An arginine stands out from a helix of the target, the arylesterase of Vibrio mimicus, offering a binder both a charged tip to pair with and a long stalk to lean against.

The target sequence is: SEKLLVLGDSLSAGYQMPIEKSWPSLLPDALLEHGQDVTVINGSISGDTTGNGLARLPQLLDQHTPDLVLIELGANDGLRGFPPKVITSNLSKMISLIKDSGANVVMMQIRVPPNYGKRYSDMFYDIYPKLAEHQQVQLMPFFLEHVITKPEWMMDDGLHPKPEAQPWIAEFVAQELVKHL

The starting minibinder, 93 residues long, is: MPLFDSLEAKVNVFLNVVKLLSGALSSSEESLERKKGAGQQFADNLAEYEGLSREEANAVVREVMERVRPRIADNPQLKEAFEALVAAYRASQ

The two are predicted to dock like this:
């Protein structure tokens, strides 16, 4: 079977829920419904930045030898106001490492809170499509854009989806991933 | 061009840094070493990417800290994280 490494943060790590309810834990069954037999390794850590992910990535690639890596990082960088050039640099290095290992890469679009102002928010959002075009990697839409419109699916912090949203997220990610499998 | 288009945007960023370090937005434990560095890292980023002198960037960080303080005064966990961040920042000056 194909091996997928999910390299993410709290949005993928089962933040404040039992890990078996998290969307990466639900993803194998969702992919199987689409005819894909995929083993999912969840390498996500709550609070991780792109720098944290980059630092851990070589060991994860060596240990698991995945066929595909899904990057879901940048939210914590953005929350901390990191310069977009720093974030781009880290993501670019991750993409290169993944490609050099022989694996394919899909990157998930990320967004920051709008109260950081239009300038920072637009610069941050643009990191992902520009990088995907430059390094010719696939870009998946940010699932939160679809979840945040359902308040009953969001935790009180307005940033993290509840367990009730996880099955929808798993199906969304499965649909996007099958385009690349 | 600057990273942020207002002082209020910088205040909102710093408030979320305090929330992240306190655990209010994340379950992950933040090391003391990372907490010690967050304020200075913010100043360094402003200096480098907004074209401010070190003195100008530090002045902005101090102003931002003073604007955040009243917003978290009624929350003991946020206040504790904030004061640790301020103390580490002052020690790095």
């Amino acid at each position: 079977s194909e091996k997928l490494l999910v390299l993410g943060d709290s949005l993928s790590a089962g933040y404040q829920m039992p890990i078996e309810k998290s969307w990466p834990s639900l993803l194998p069954d969702a992919l199987l419904e689409h005819g894909q037999d995929v083993t999912v390794i969840n390498g996500s850590i709550s609070g991780d930045t792109t720098g944290n992910g980059l630092a851990r990535l070589p060991q994860l690639l060596d240990q698991h030898t995945p066929d595909l890596v899904l990057i879901e990082l940048g939210a914590n960088d953005g929350l901390r106001g990191f310069p977009p050039k720093v974030i781009t640099s880290n993501l670019s290095k991750m993409i290169s490492l993944i490609k050099d290992s022989g694996a394919n890469v899909v990157m998930m679009q990320i967004r920051v809170p709008p109260n950081y102002g239009k300038r920072y928010s637009d610069m941050f959002y643009d990191i992902y499509p520009k990088l995907a075009e430059h390094q010719q990697v696939q870009l998946m839409p940010f699932f939160l854009e679809h979840v945040i419109t359902k308040p009953e699916w969001m935790m009180d912090d307005g940033l993290h989806p509840k367990p009730e949203a996880q099955p929808w997220i798993a199906e969304f990610v499965a649909q996007e991933l099958v385009k690349h499998l | 061009m600057p990273l942020f288009d207002s002082l209020e945007a910088k205040v909102n960023v710093f408030l979320n840094v305090v929330k992240l370090l306190s655990g209010a937005l994340s379950s992950s434990e933040e090391s003391l070493e990372r907490k010690k560095g967050a304020g200075q890292q913010f100043a360094d980023n402003l200096a480098e990417y907004e074209g401010l002198s070190r003195e100008e960037a530090n002045a902005v960080v101090r102003e931002v800290m003073e604007r955040v303080r009243p917003r978290i005064a009624d929350n003991p966990q946020l206040k504790e994280a904030f004061e640790a961040l301020v103390a580490a920042y002052r020690a790095s000056q």

That arginine is target R80, and binder V13, V17 and E30 meet it at the start. Each trial mutates the best design so far, called the template, and is ranked against it. All structures and outcomes here come from computer prediction, with nothing measured at the bench.

Does M1E reduce the binder's affinity for the target?

No, it is predicted to raise it, and the variant becomes the template. The binder's first residue rests against target R119 as methionine but only grazes it as glutamate, while binder D5 gains contact with target G117. A negative charge near the arginine may help, although no salt bridge appears.

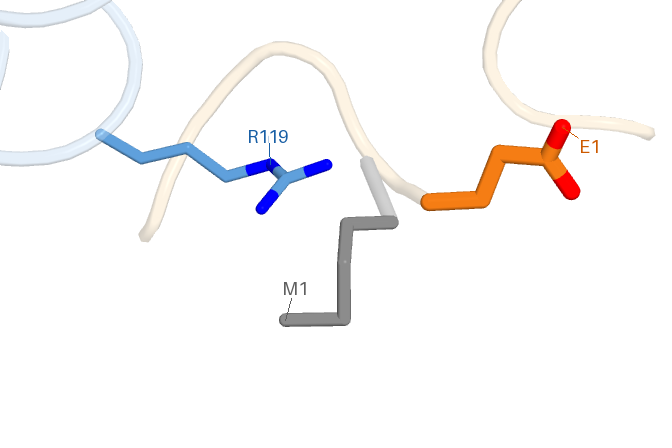
M1E beside target R119, with the old side chain in gray, the new one in orange and the target in blue. Throughout, dashed lines are the polar contacts of just the one model drawn; the text goes by what most predictions agree on, which may be fewer bonds.

Is it correct to say that F4G+D5W+R34N outperforms the template?

No, its predicted binding is far worse, and it is dropped. In the template's opening loop, F4 lies against target Y120 and D5 hydrogen-bonds to the backbone of target K118 and R119. R34, in binder helix 2, only brushes the target. The variant cannot be placed reliably. Losing both the ring and the hydrogen-bonding aspartate is a plausible cause, but no single mutation can be blamed.

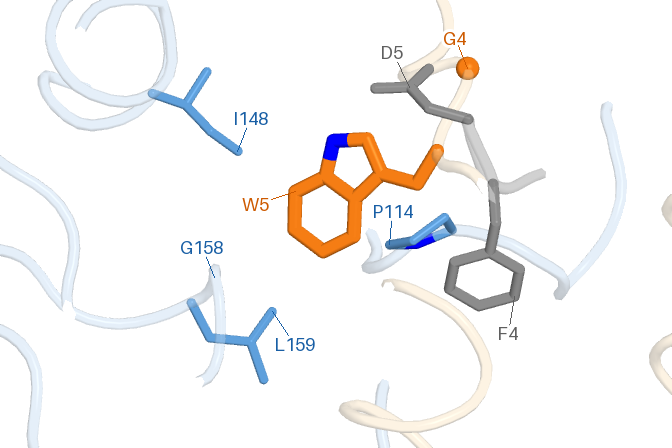
F4G+D5W, with the template overlaid on the variant's pose near target P114, I148, G158 and L159.

What is the call on K35M+Q41E+Y49G: keep, cut or indifferent?

Keep; modelled binding improves, and all three enter the template. In binder helix 3, Q41 hardly reaches target F82, whereas E41 lies against it and forms a salt bridge with target R80. Binder position 35 shifts its faint contact from target G47 to R80, and Y49G gives up most of its contact with target P83. The new charge pair is the likeliest benefit, though it is not tested alone.

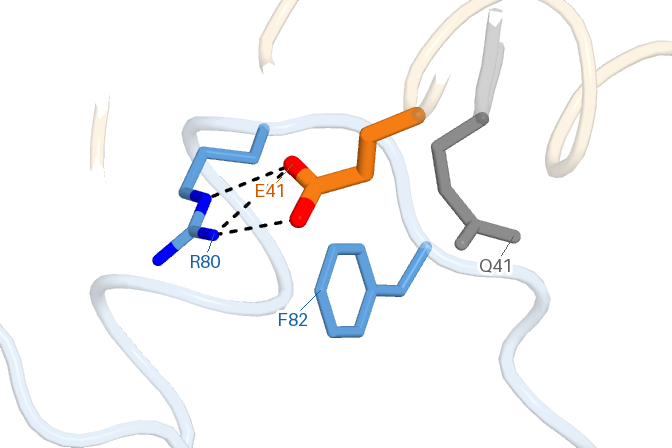
Q41E with target R80 and F82.

In which direction does N45W+E48D shift affinity?

Neither; predicted affinity is about the same, so the template stays. In binder helix 3, the tryptophan keeps target F82 and P83 and exchanges G81 for V86. The aspartate leaves target P83 for a salt bridge with target K85. These trades may simply balance.

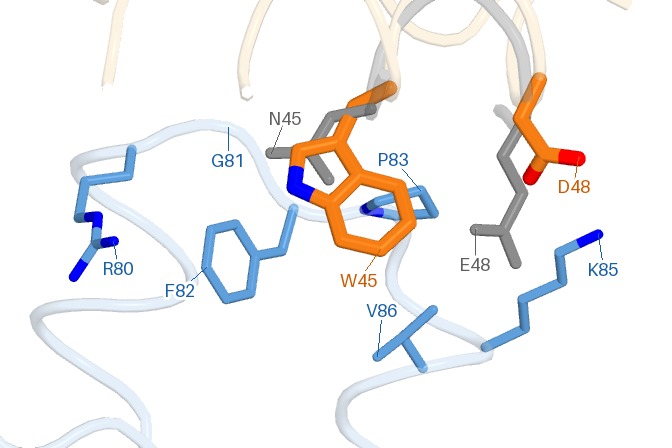
N45W+E48D with target R80, G81, F82, P83, K85 and V86.

Would P2E+S26Q+N45S hurt how this binder sticks to the target?

No, little effect is expected, and the mutations are not kept. Binder position 2 retains its hydrogen bond to target R119, made through the backbone, and position 26 loses only a glancing touch on target Q16. Binder S45 gives up target F82 but hydrogen-bonds to the backbone of target G81. Position 45 thus seems to accept both large and small side chains.

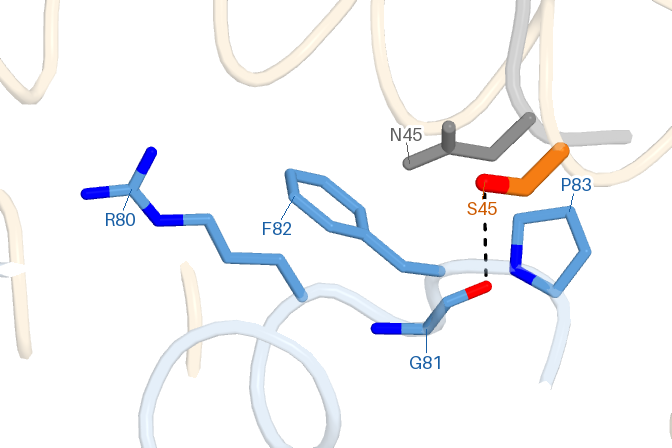
N45S with target R80, G81, F82 and P83.

Does F4L+K19N reduce affinity?

Yes, predicted affinity falls sharply, and the template stands. Binder L4 still meets target Y120 and adds Y116, but its loop neighbours lose their hold: P2 on target R119, L3 on target Y120 and D5 on target G117. In helix 1, K19N removes a faint contact with target D157. The phenylalanine ring may seat the whole loop, which would also fit F4G, but the lost lysine could contribute.

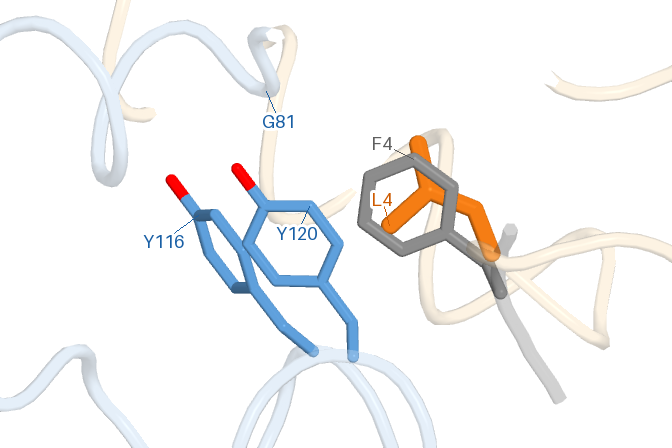
F4L with target G81, Y116 and Y120.

Is it fair to say that L20F outperforms the template?

No, computed performance is on par, and leucine stays. From binder helix 1, L20 touches target L79 and L159, while phenylalanine keeps only L79. Elsewhere, binder N16 settles against target Y116 and binder N45 hydrogen-bonds to the backbone of target R80. Extra bulk seems to offer no net gain on this hydrophobic patch.

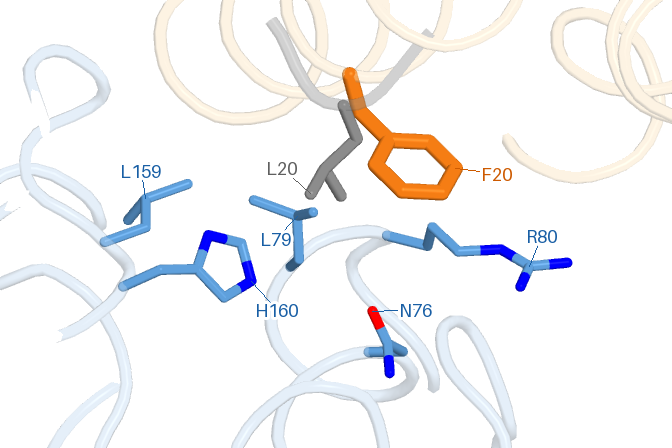
L20F with target N76, L79, R80, L159 and H160.

Keep, cut or indifferent: which describes A9E+R34E+E48Q?

Indifferent; predicted binding is flat, and the template is unchanged. In binder helix 1, E9 keeps target Y116 and adds G117, while binder Q48 stays on target P83. R34E loses a salt bridge with target D48 and a hydrogen bond to the backbone of target S46. Either those bonds are worth little, or gains such as a backbone hydrogen bond between binder L3 and target Y120 offset them.

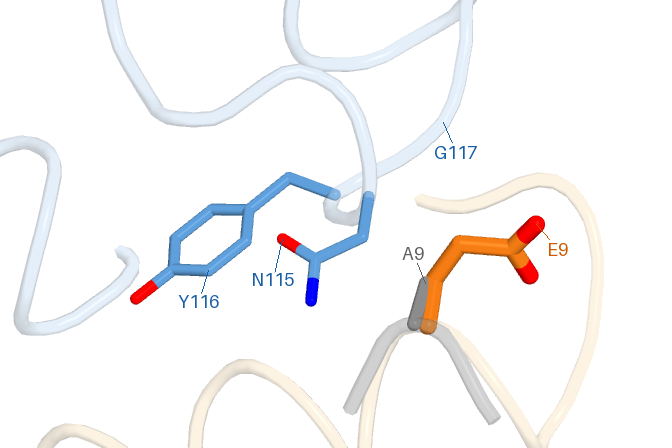
A9E with target N115, Y116 and G117.

Which way does L3V+D5T move affinity?

Neither way; it is expected to stay about level, and neither mutation is retained. Binder V3 trades target P83 for M123 and pairs its backbone with that of target Y120. Binder T5 still touches target R119 but lacks the aspartate's hydrogen bonds. One loop position may be making up for the other.

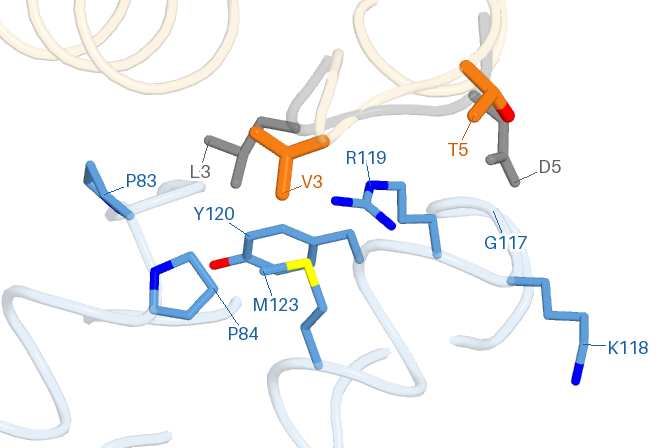
L3V+D5T with target P83, P84, G117 to Y120, and M123.

Would L32R+I72V hurt the binder's grip?

No, it is actually predicted to help, and both join the template. Neither position 32 in binder helix 2 nor position 72 in helix 4 has a lasting target contact before or after. Binder R34 gains contact with target G47 and a backbone hydrogen bond to target R80, but also nears the like charge of target R56. The effect may be indirect; the contacts do not clearly explain it.

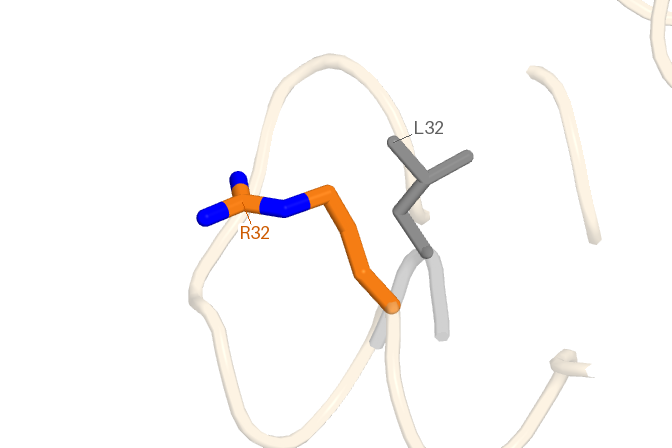
L32R, with no target residue close enough to be drawn.

Does V13F+N16V+E30W lower affinity?

Yes, by a large predicted margin, so it is set aside. In binder helix 1, F13 spreads beyond target R80 and Y116 to L79 and G81, while V16 cannot make the asparagine's hydrogen bond to target Y116. In helix 2, E30W moves from target I45 to S46 and G47. Binder A9 also loses target Y116, and binder N12 loses target N115. Added bulk and a missing polar bond may unseat helix 1, though the three mutations' shares are unknown.

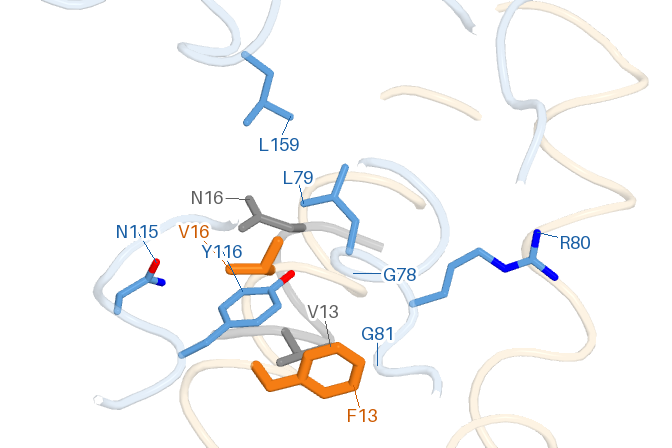
V13F+N16V with target residues including L79, R80, G81, N115 and Y116.

Is it correct that A9S+S26Q+E48F outperforms the template?

No, the two are on par in the prediction, and the template is kept. Binder S9 stays against target Y116 and adds a hydrogen bond to its backbone. Binder position 26 still only skims target Q16, and F48 rests on target P83 as the glutamate does. Meanwhile binder R34 exchanges target G47 and R80 for a hydrogen bond to the backbone of target S46. These small shifts may cancel out.

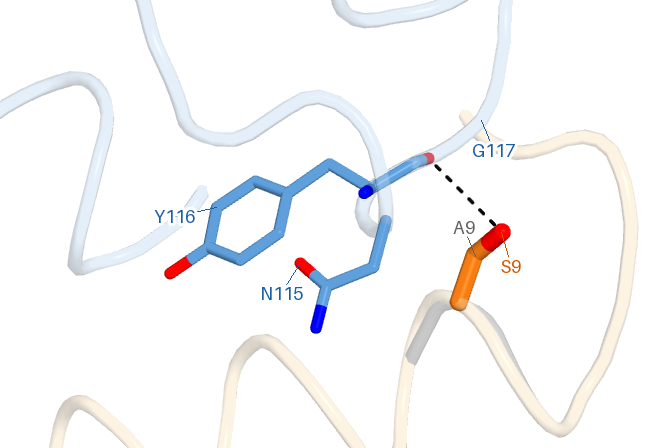
A9S with target N115, Y116 and G117.

What is the call on N12D: keep, cut or indifferent?

Indifferent; modelled binding holds level, and asparagine stays. From binder helix 1, either side chain lies against target N115 and Y116, and the hydrogen bond to the N115 backbone gives way to another with the same residue. Similar size and polarity probably preserve the fit, despite some packing lost elsewhere.

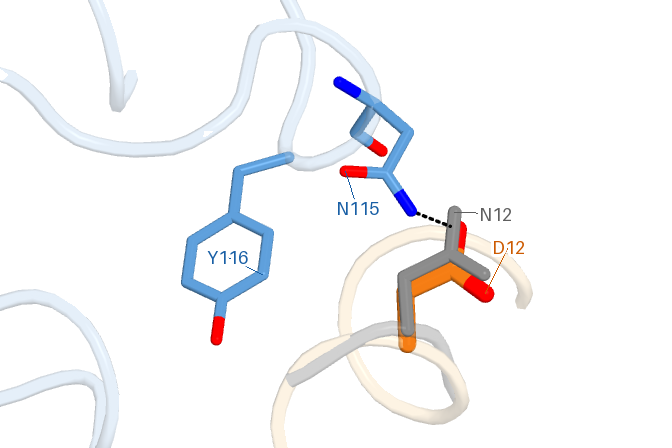
N12D with target N115 and Y116.

In which direction does L3Y+K19R+E48L shift affinity?

Downward; predicted affinity drops, and the template stands. Binder Y3 reaches beyond target P83 to P84, Y120 and M123, with hydrogen bonds to the backbone of target G81 and Y120, while binder L48 stays on P83. Binder K19 hydrogen-bonds to the backbone of target D157 and lies against target L159, but R19 only grazes them. Binder L20 also loses L159, and binder R34 its salt bridge with target D48. These losses may outweigh the tyrosine's added contacts.

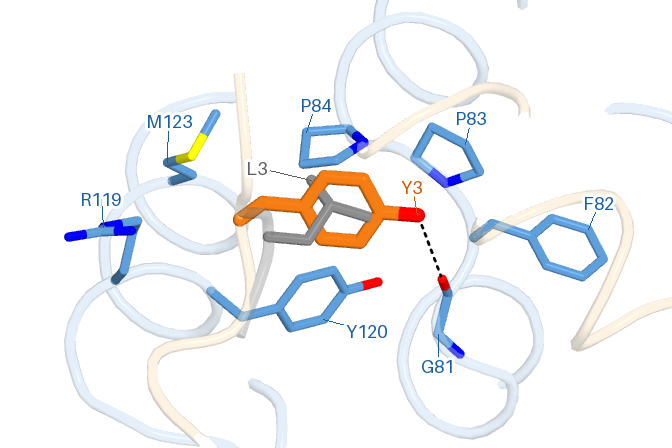
L3Y with target G81 to P84, R119, Y120 and M123.

Would R34Q hurt how this binder sticks to the target?

Yes, it is predicted to hurt slightly, so arginine stays. In binder helix 2, R34 touches target G47, forms a salt bridge with target D48 and hydrogen-bonds through its backbone to target R80. Glutamine replaces these with a hydrogen bond to target N52, and binder M35 slips off R80. Relief from the like charge of target R56 may soften the loss. Since the variant carrying R34E holds level, the salt bridge is probably worth only a little.

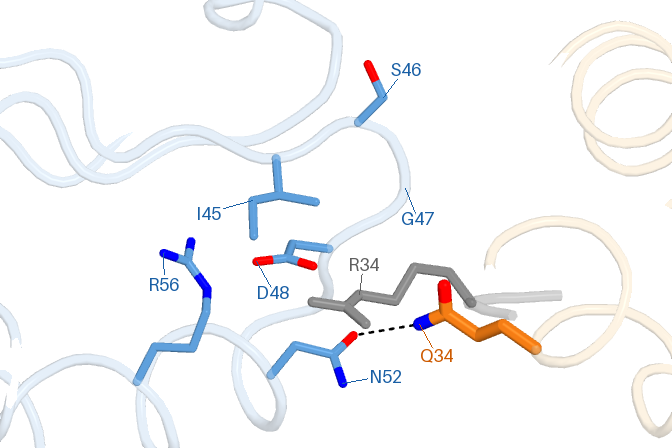
R34Q with target I45 to D48, N52 and R56.

The best design overall carries M1E+L32R+K35M+Q41E+Y49G+I72V. It ranks far above the start in predicted binding, and its interface is modelled with confidence.

Its sequence is: EPLFDSLEAKVNVFLNVVKLLSGALSSSEESRERMKGAGQEFADNLAEGEGLSREEANAVVREVMERVRPRVADNPQLKEAFEALVAAYRASQ

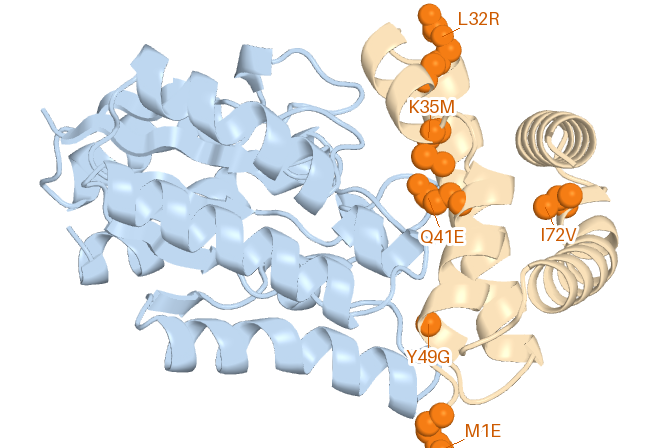
The final complex, with the target in pale blue, the binder in pale orange and the side chains that differ from the start as orange spheres.

What does this target want from a binder?

The predictions favor surrounding target R80 with nonpolar side chains, here binder V13, V17, L20 and M35, and meeting its charge with a glutamate at binder position 41. They favor an opening loop with phenylalanine at position 4 against target Y120, a small polar residue at 5, and glutamate over methionine at 1, near target R119. Along binder helix 1, compact hydrogen-bonding residues at 12 and 16 suit target N115 and Y116, and lysine at 19 reaches target D157 and L159. Arginine at binder position 34 has a slight edge over glutamine.

Binder positions 9, 26, 45 and 48 appear tolerant, and new contacts there bring no clear predicted gain. The changes to be wary of are removing the ring at 4, replacing the lysine at 19, making 16 nonpolar, and putting large aromatic residues at 3, 5, 13 or 30. Each of those warnings comes from mutations made together, so none is established alone.